# Nanobody substitutions against an MmcQ/YjbR family protein

The surface this nanobody covers centres on a loop with exposed backbone, a phenylalanine and an aspartate. Around it lie a positively charged stretch of helix and a patch of aromatic side chains. It belongs to the target, an MmcQ/YjbR family DNA-binding protein from Hymenobacteraceae.

Target sequence: MTKETITKINREPDFCRIYGSVFLTSDPKYKRMARYVVYLETEEAFANLMVFKEENKLFADKPGLWYPAPAHDFADYVLFVTTNRAFADFSVYYTKSRSFAGCRQ

Starting nanobody (VHH): QLQLQESGPGLVKPSETLSLTCTVSGGPPLSEGYYSGWIRQPPGKGLEWIGHIRETGITNYNPSLENRVTISVDTSKNQFSLKLSSVTAADTAVYYCARIDIDYEKIAHRGQGTLVTVSS

Here is the predicted structure of the unmutated complex.
């Protein structure tokens, strides 16, 4: 009982745990295939999730470390990019610092 | 037929918390494929998105309001709620609860709105 209760209290949103190969697209033909709808923030302070782009998929091995997939067939996650944050599940800012990757507290 | 009805105080004092409830009839308060959320329209201005919640528990808030907004759900009462803390006169607006279709990116259902005035 206690262990399960503690786990529930500390649970982060599911999108905070995304890592690996990620295919981002704004092409409507992929929208129904997308696991989440995201908005790309230009300001760090506005984002829900800080993402570091990895250049090698083997290094995209922890939450917030994303390797850009070249096509949906090679992606662990397909995400649809919206231009209106009111229609997004969450927002992302691309950080240049690997140590900042992850959900904002 | 799904219907949304806002309820809550029409007058709130500055620095206090604005609290509104949306009662959902004809369906659940959260449904797959939809956001349940809040929008507002200040006098003489356009609509402003406040935030939303979905069936997975994911919340997303307008960054300009993020540190003051909480949206929650009570499935036993078929309701979802808005709390906006530390209000000022700038928060005076007509508040609407809404069901937003994720795939079509449109408001699928909206309440008739409730005016909340922030005044001493």
């Amino acid at each position: 009982m206690t262990k399960e209760t503690i786990t529930k209290i500390n649970r982060e949103p599911d999108f905070c745990r995304i890592y690996g190969s990620v295919f981002l697209t704004s092409d409507p033909k992929y929208k129904r295939m997308a696991r989440y709808v995201v908005y790309l923030e230009t300001e760090e302070a506005f984002a829900n999730l800080m993402v570091f782009k990895e250049e090698n998929k083997l290094f995209a091995d922890k939450p917030g470390l994303w390797y850009p997939a070249p096509a949906h067939d090679f992606a662990d996650y397909v995400l649809f990019v919206t231009t209106n944050r009111a229609f997004a599940d969450f927002s992302v800012y691309y950080t240049k610092s690997r140590s900042f990757a992850g959900c904002r507290q | 037929q799904l219907q949304l009805q806002e309820s809550g105080p029409g007058l709130v004092k500055p620095s206090e918390t604005l609290s509104l409830t949306c009662t959902v009839s004809g369906g659940p308060p959260l449904s797959e494929g939809y956001y349940s959320g809040w929008i507002r329209q200040p006098p003489g201005k356009g609509l402003e998105w406040i935030g939303h919640i979905r069936e997975t528990g994911i919340t997303n808030y307008n960054p300009s309001l993020e540190n003051r907004v909480t949206i929650s759900v009570d499935t036993s009462k078929n309701q979802f709620s808005l709390k906006l803390s530390s209000v000022t006169a700038a928060d005076t607006a007509v508040y609407y609860c809404a069901r937003i279709d994720i795939d079509y990116e449109k408001i699928a259902h909206r309440g008739q709105g409730t005016l909340v005035t922030v005044s001493s």

Residues are numbered sequentially along each chain, without an antibody numbering scheme. Nothing here is measured: all structures and binding effects are computational predictions. Each design alters the working design, the best sequence so far, and is compared with it.

## Design 1: Tyr35Leu and Ile102Glu

The binder's Tyr35, in CDR1, lies against target loop residues Phe87, Ala88 and Asp89, hydrogen bonding to their backbone and to the Asp89 side chain. Its Ile102, in CDR3, only grazes the target's Lys31 and Val37. The variant assessed here carries Tyr35Leu and Ile102Glu, and its predicted binding is weaker than that of the starting design.

No reliable binding geometry emerges. Leucine lacks tyrosine's ring and hydroxyl, a plausible cost, but this pairing cannot separate the two substitutions.

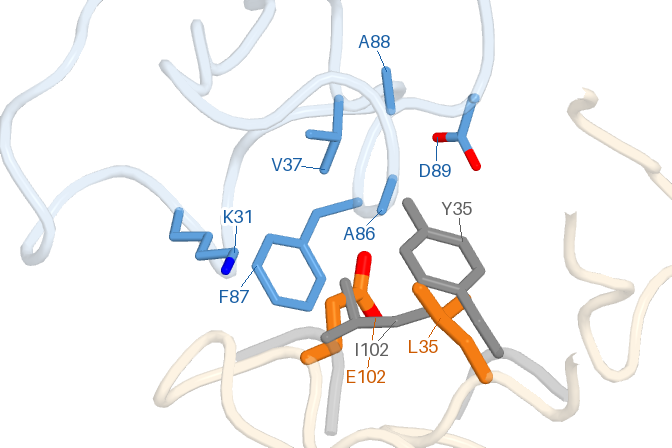
Tyr35Leu and Ile102Glu near target Lys31, Val37 and Ala86 to Asp89, with old side chains gray, new ones orange and target residues blue. Dashes in these pictures mark polar contacts in a single prediction; some don't hold up in repeat predictions, and the text doesn't count them.

## Design 2: Tyr35Phe

This substitution keeps the binder's ring beside target Phe87, Ala88 and Asp89 and removes its hydroxyl. If Tyr35Phe is introduced, binding is expected to weaken.

The variant cannot be placed confidently on the target. Since only the hydroxyl differs, its hydrogen bonds to the loop probably matter, which also fits the leucine result.

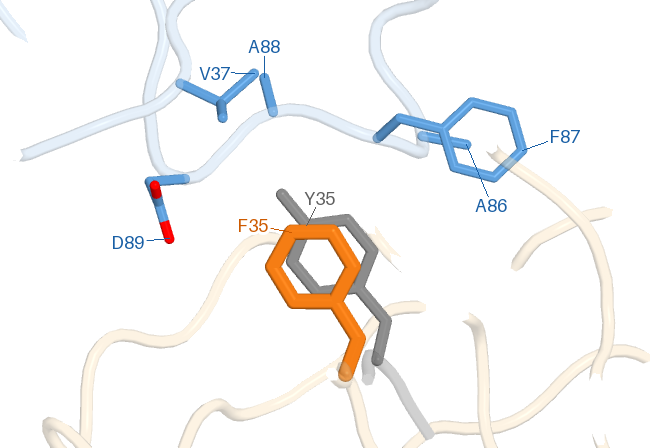
Tyr35Phe beside target Val37, Ala86, Phe87, Ala88 and Asp89.

## Design 3: Arg54Gln

Arg54, in the binder's CDR2, forms a salt bridge with target Asp89. Against the target, the Arg54Gln form is predicted to perform worse than the working design.

Its contacts are uncertain. Glutamine can hydrogen bond but is shorter and uncharged, so the likely cost is the charge pairing. The starting sequence remains the working design.

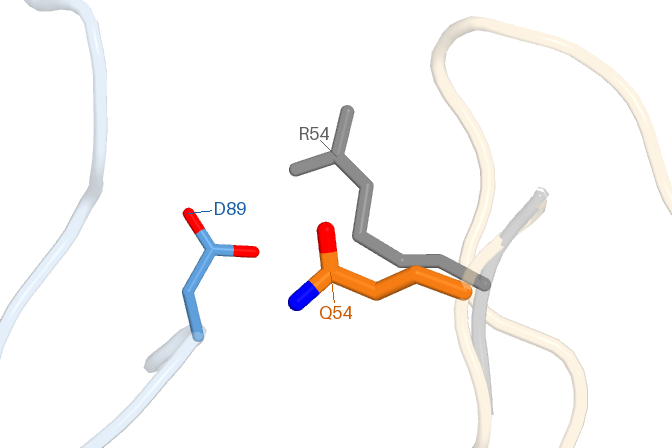
Arg54Gln overlaid on the earlier design's pose, beside target Asp89.

## Design 4: Asp103Leu

In CDR3, the binder's Asp103 forms a salt bridge with Arg32 on the target helix, while its backbone hydrogen bonds to neighbouring Lys31. The Asp103Leu variant brings a large gain in predicted affinity and becomes the working design.

Leucine keeps the backbone bond and rests against both target residues, and the binder's Tyr104 gains a hydrogen bond to target Arg32. Lysine and arginine carry their charges on long hydrocarbon stems. Covering those stems may be worth more than a surface salt bridge, which must compete with water.

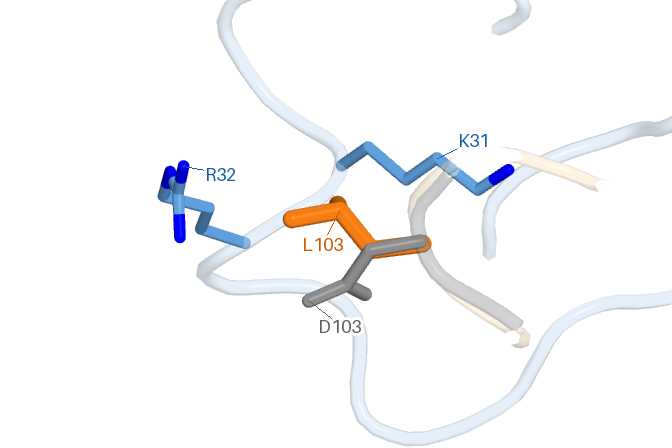
Asp103Leu beside target Lys31 and Arg32.

## Design 5: Lys106Thr

Lys106, in the binder's CDR3, makes only glancing contact with target Phe87. Relative to the working design, Lys106Thr makes the modelled interaction weaker.

Threonine touches Phe87 just as lightly, but the bond between binder Tyr104 and target Arg32 disappears. A side chain branched near the backbone might shift CDR3, though the direct contacts do not explain the loss.

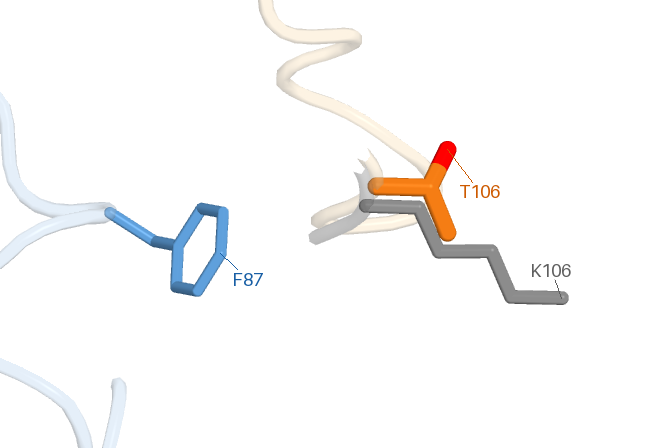
Lys106Thr near target Phe87.

## Design 6: Leu103Glu

The binder's Leu103 covers target Lys31 and Arg32, and this substitution puts an acid back in that place. With Leu103Glu, the predictions suggest, the binder may well hold the target less tightly.

Glutamate keeps the backbone bond to Lys31 and both touches Arg32 and forms a salt bridge with it. Packing against Lys31 is lost, as is the hydrogen bond from binder Tyr104. Complementary charge seems to offer less here than a nonpolar side chain spanning both residues.

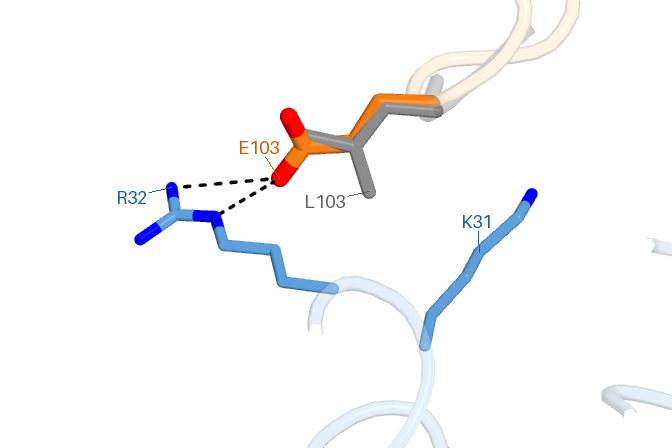
Leu103Glu beside target Lys31 and Arg32.

## Design 7: Ile58Glu and Thr59Gly

In the binder's CDR2, Ile58 sits against the target's aromatic Phe15 and Tyr36, and Thr59 brushes target Asp89. Here it is the Ile58Glu and Thr59Gly variant that is assessed, and its computed binding is far weaker than that of the working design.

No trustworthy arrangement is found. A carboxylate is costly to strip of water beside aromatic rings, and glycine may loosen the backbone. Either or both could be responsible.

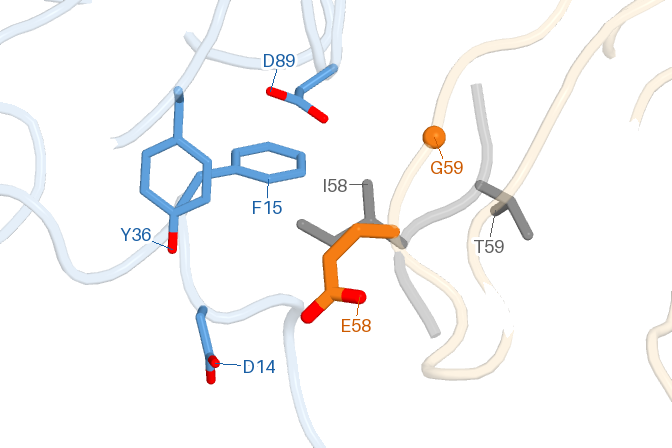
Ile58Glu and Thr59Gly overlaid on the earlier design's pose, with target Asp14, Phe15, Tyr36 and Asp89.

## Design 8: Leu103Lys

This substitution places a long, positive side chain where the binder's leucine meets target Lys31 and Arg32. If Leu103Lys is introduced, binding is predicted to weaken sharply.

The complex cannot be modelled with confidence. Lysine has a hydrocarbon stem of its own, but repulsion from the two basic target residues probably outweighs any packing it offers.

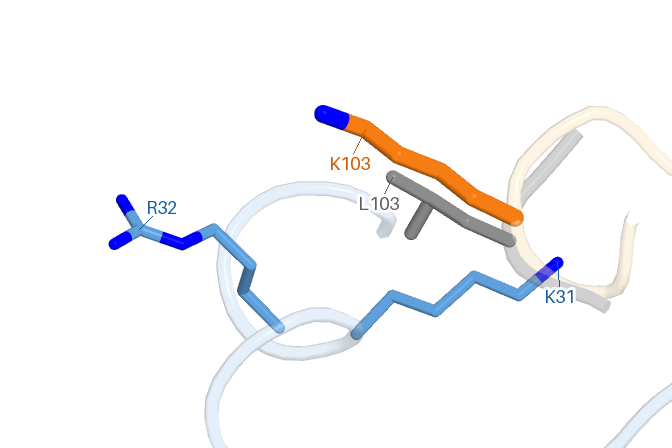
Leu103Lys near target Lys31 and Arg32.

## Design 9: Glu105Ile

Glu105, in the binder's CDR3, links separate parts of the target: it forms a salt bridge with Lys31, hydrogen bonds to Thr82 on a strand and leans on Phe87. The Glu105Ile form is predicted to perform far worse against the target than the working design.

Its placement is unresolved. Isoleucine could in principle touch the phenylalanine, but it cannot make either polar interaction, which likely explains the drop.

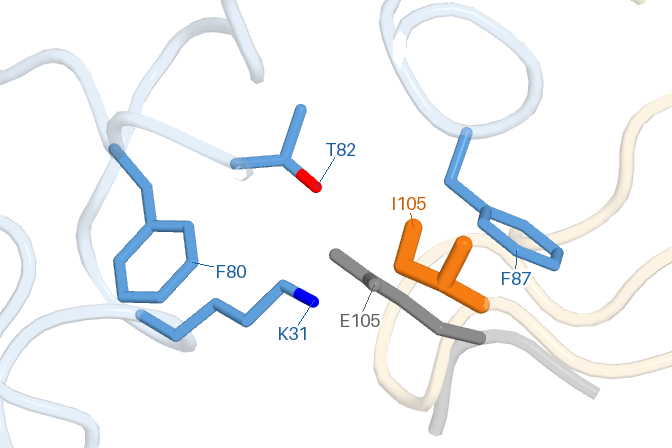
Glu105Ile overlaid on the earlier design's pose, with target Lys31, Phe80, Thr82 and Phe87.

## Design 10: His52Phe and Leu103Asn

The binder's His52, in CDR2, hydrogen bonds to the backbone of target Ala86 and Ala88, while its Leu103 lies on target Lys31 and Arg32. The variant with His52Phe and Leu103Asn shows a large loss of predicted affinity.

There is no dependable structure to inspect. Phenylalanine lacks histidine's hydrogen-bonding nitrogens, and asparagine gives up leucine's nonpolar surface. Both are plausible costs, and their shares are unknown.

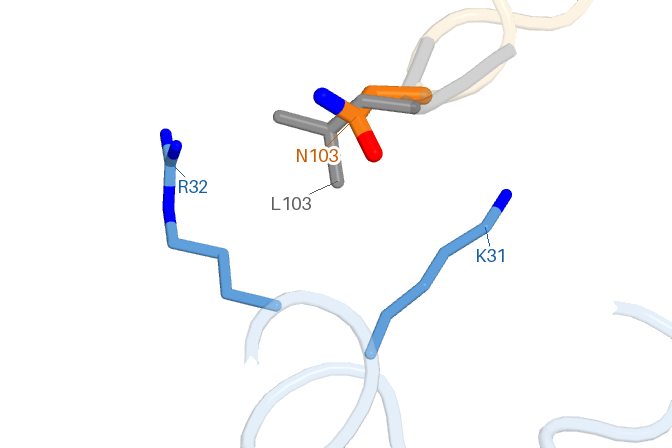
Leu103Asn overlaid on the earlier design's pose, beside target Lys31 and Arg32.

## Design 11: Ile58Thr

The binder's Ile58, in contact with target Phe15 and Tyr36, now changes alone to a smaller, more polar residue. Relative to the working design, Ile58Thr makes the computed interaction much weaker.

Threonine still reaches Phe15 but no longer Tyr36. This suggests that the aromatic patch needs nonpolar bulk, consistent with the earlier design containing glutamate here.

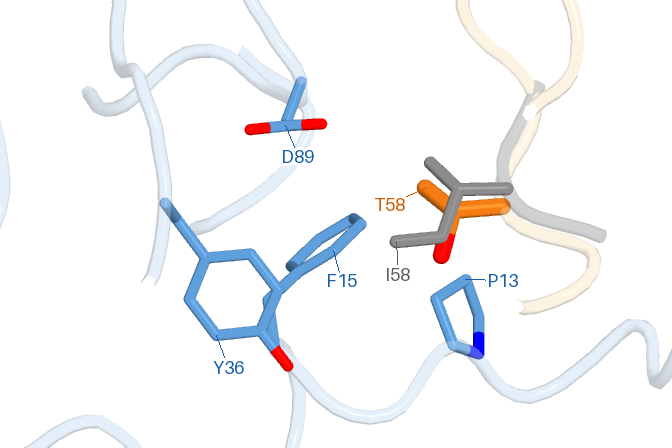
Ile58Thr among target Pro13, Phe15, Tyr36 and Asp89.

## Design 12: Glu105Tyr

An aromatic side chain replaces the binder glutamate that contacts target Lys31, Thr82 and Phe87. With Glu105Tyr, the binder is expected to hold the target far less tightly.

No convincing binding mode appears. Tyrosine can both pack and hydrogen bond, but it is bulky and neutral. Taken with isoleucine, it points to a need for glutamate's charge or slender shape.

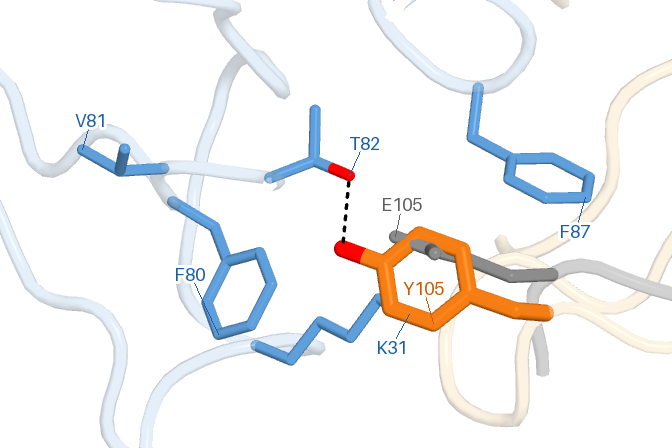
Glu105Tyr near target Lys31, Phe80, Val81, Thr82 and Phe87.

## Design 13: Glu105His and Lys106Ile

The binder's Glu105, paired with target Lys31, changes together with its neighbour Lys106, which skims target Phe87. The variant under assessment combines Glu105His and Lys106Ile, and its predicted binding is far weaker than that of the working design.

Its contacts cannot be assigned reliably. Losing the carboxylate would fit the other results at binder position 105, although Lys106Ile may contribute. The working design still carries only Asp103Leu.

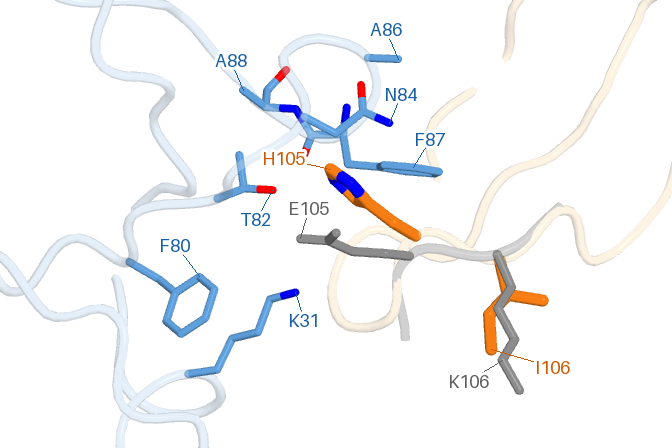
Glu105His and Lys106Ile overlaid on the earlier design's pose, with target residues including Lys31, Thr82 and Phe87.

## Design 14: Ile100Leu

Ile100, in the binder's CDR3, presses against target Phe87. If Ile100Leu is introduced, binding is predicted to improve, and the substitution joins Asp103Leu in the working design.

Leucine also contacts Phe87, while binder Asn60 loses its hydrogen bond to the backbone of target Arg85. These contacts do not explain the gain, though leucine's different branching may fit the ring more comfortably.

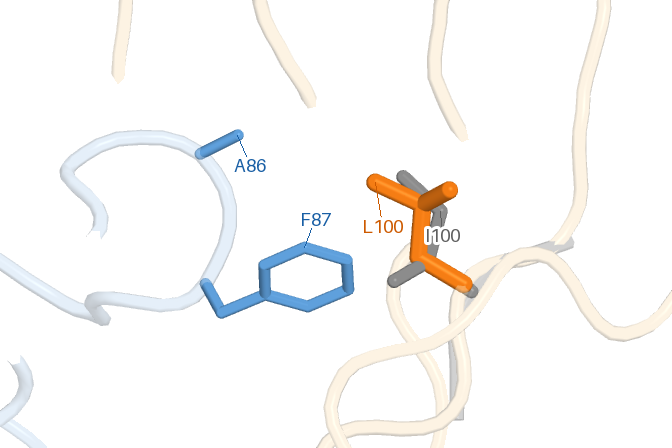
Ile100Leu beside target Ala86 and Phe87.

## Design 15: Tyr104Ile

In the current working design, Tyr104 of the binder's CDR3 only just reaches target Arg32. Against the target, the Tyr104Ile form is predicted to perform about on a par with the working design, so tyrosine stays.

Isoleucine makes no persistent target contact. The tyrosine therefore seems to contribute little here, a reason for caution in crediting its hydrogen bond for earlier outcomes.

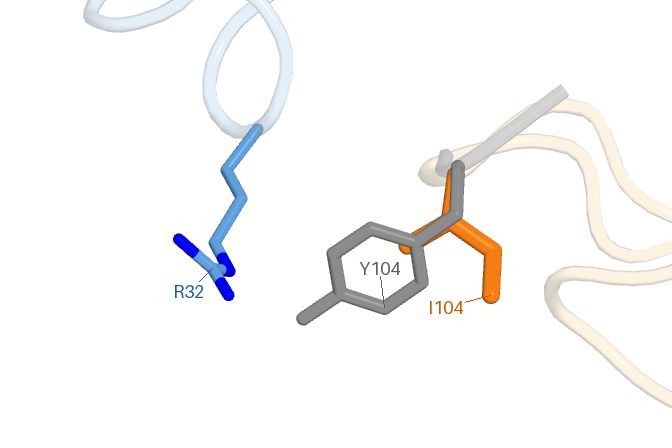
Tyr104Ile near target Arg32.

## Design 16: Ser31Val and Ile58Leu

The binder's Ser31, in CDR1, has no lasting contact with the target, while its Ile58 now touches target Phe15, Tyr36 and Asp89. The variant with Ser31Val and Ile58Leu gains predicted affinity, and both substitutions are carried forward.

Leucine keeps those contacts and adds target Pro13, whereas valine, like serine, does not engage the target. Broader nonpolar coverage is a reasonable explanation, but neither substitution is tested alone, and valine could act indirectly.

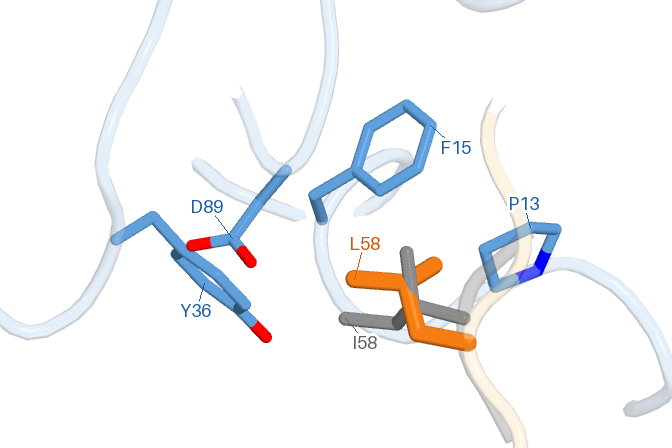
Ile58Leu among target Pro13, Phe15, Tyr36 and Asp89.

## Design 17: Lys106Glu

This substitution reverses the charge of the binder's Lys106, at the fringe of target Phe87. Relative to the working design, Lys106Glu makes the predicted interaction neither clearly stronger nor weaker, and lysine is kept.

Glutamate also just grazes Phe87, and binder Leu58 loses its contact with target Tyr36 at no evident cost. Positive charge thus seems unnecessary at binder position 106, so threonine's earlier loss probably has another cause.

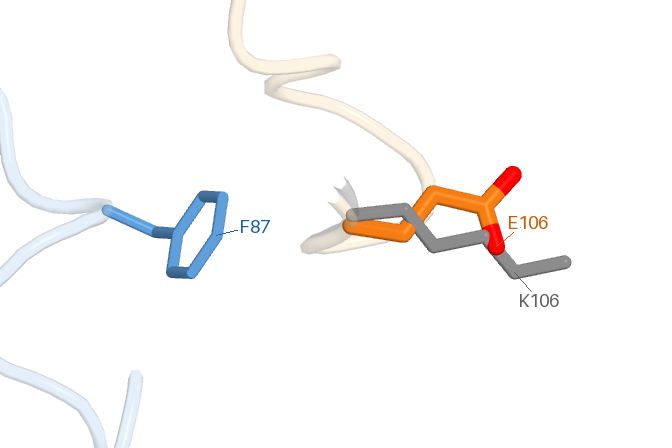
Lys106Glu near target Phe87.

## The resulting nanobody

The best of the series is Design 16, which carries Ser31Val, Ile58Leu, Ile100Leu and Asp103Leu. Its predicted binding is far better than that of the start, and its interface is modelled with confidence.

Final sequence: QLQLQESGPGLVKPSETLSLTCTVSGGPPLVEGYYSGWIRQPPGKGLEWIGHIRETGLTNYNPSLENRVTISVDTSKNQFSLKLSSVTAADTAVYYCARLDILYEKIAHRGQGTLVTVSS

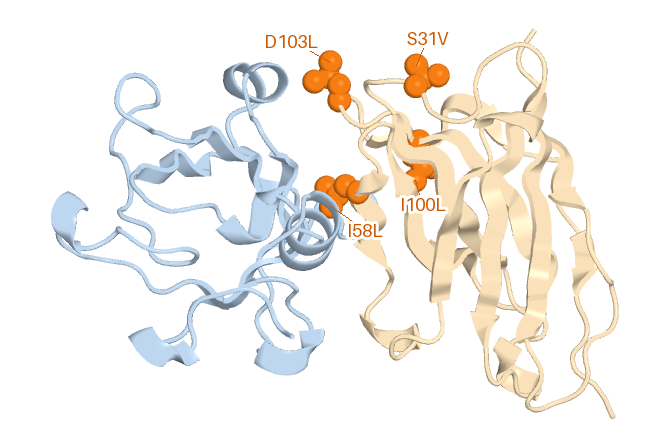
The whole final complex, with the target pale blue, the binder pale orange and side chains that differ from the start as orange spheres.

## What this target wants from a binder

Along the target loop from Arg85 to Asp89, the predictions favor specific polar partners: tyrosine with its hydroxyl at binder position 35, arginine at 54 and probably histidine at 52, though that residue changes only in a pair. The binder's Trp49, Asn60 and Pro63 also line this loop but are untested. Binder position 105 favors glutamate, which joins target Lys31, Thr82 and Phe87.

Elsewhere the predictions favor leucine: at binder position 103 across target Lys31 and Arg32, at 100 against target Phe87, and at 58 on target Pro13, Phe15 and Tyr36, the last assessed only alongside Ser31Val. Binder positions 104 and 106 are peripheral, accepting isoleucine and glutamate respectively, although threonine at 106 is disfavored.

The predictions argue against removing the binder's hydroxyl at 35 or its charges at 54 and 105, and against small polar or acidic residues at 58. They also disfavor charged residues at 103, even acids that complement the target's basic helix.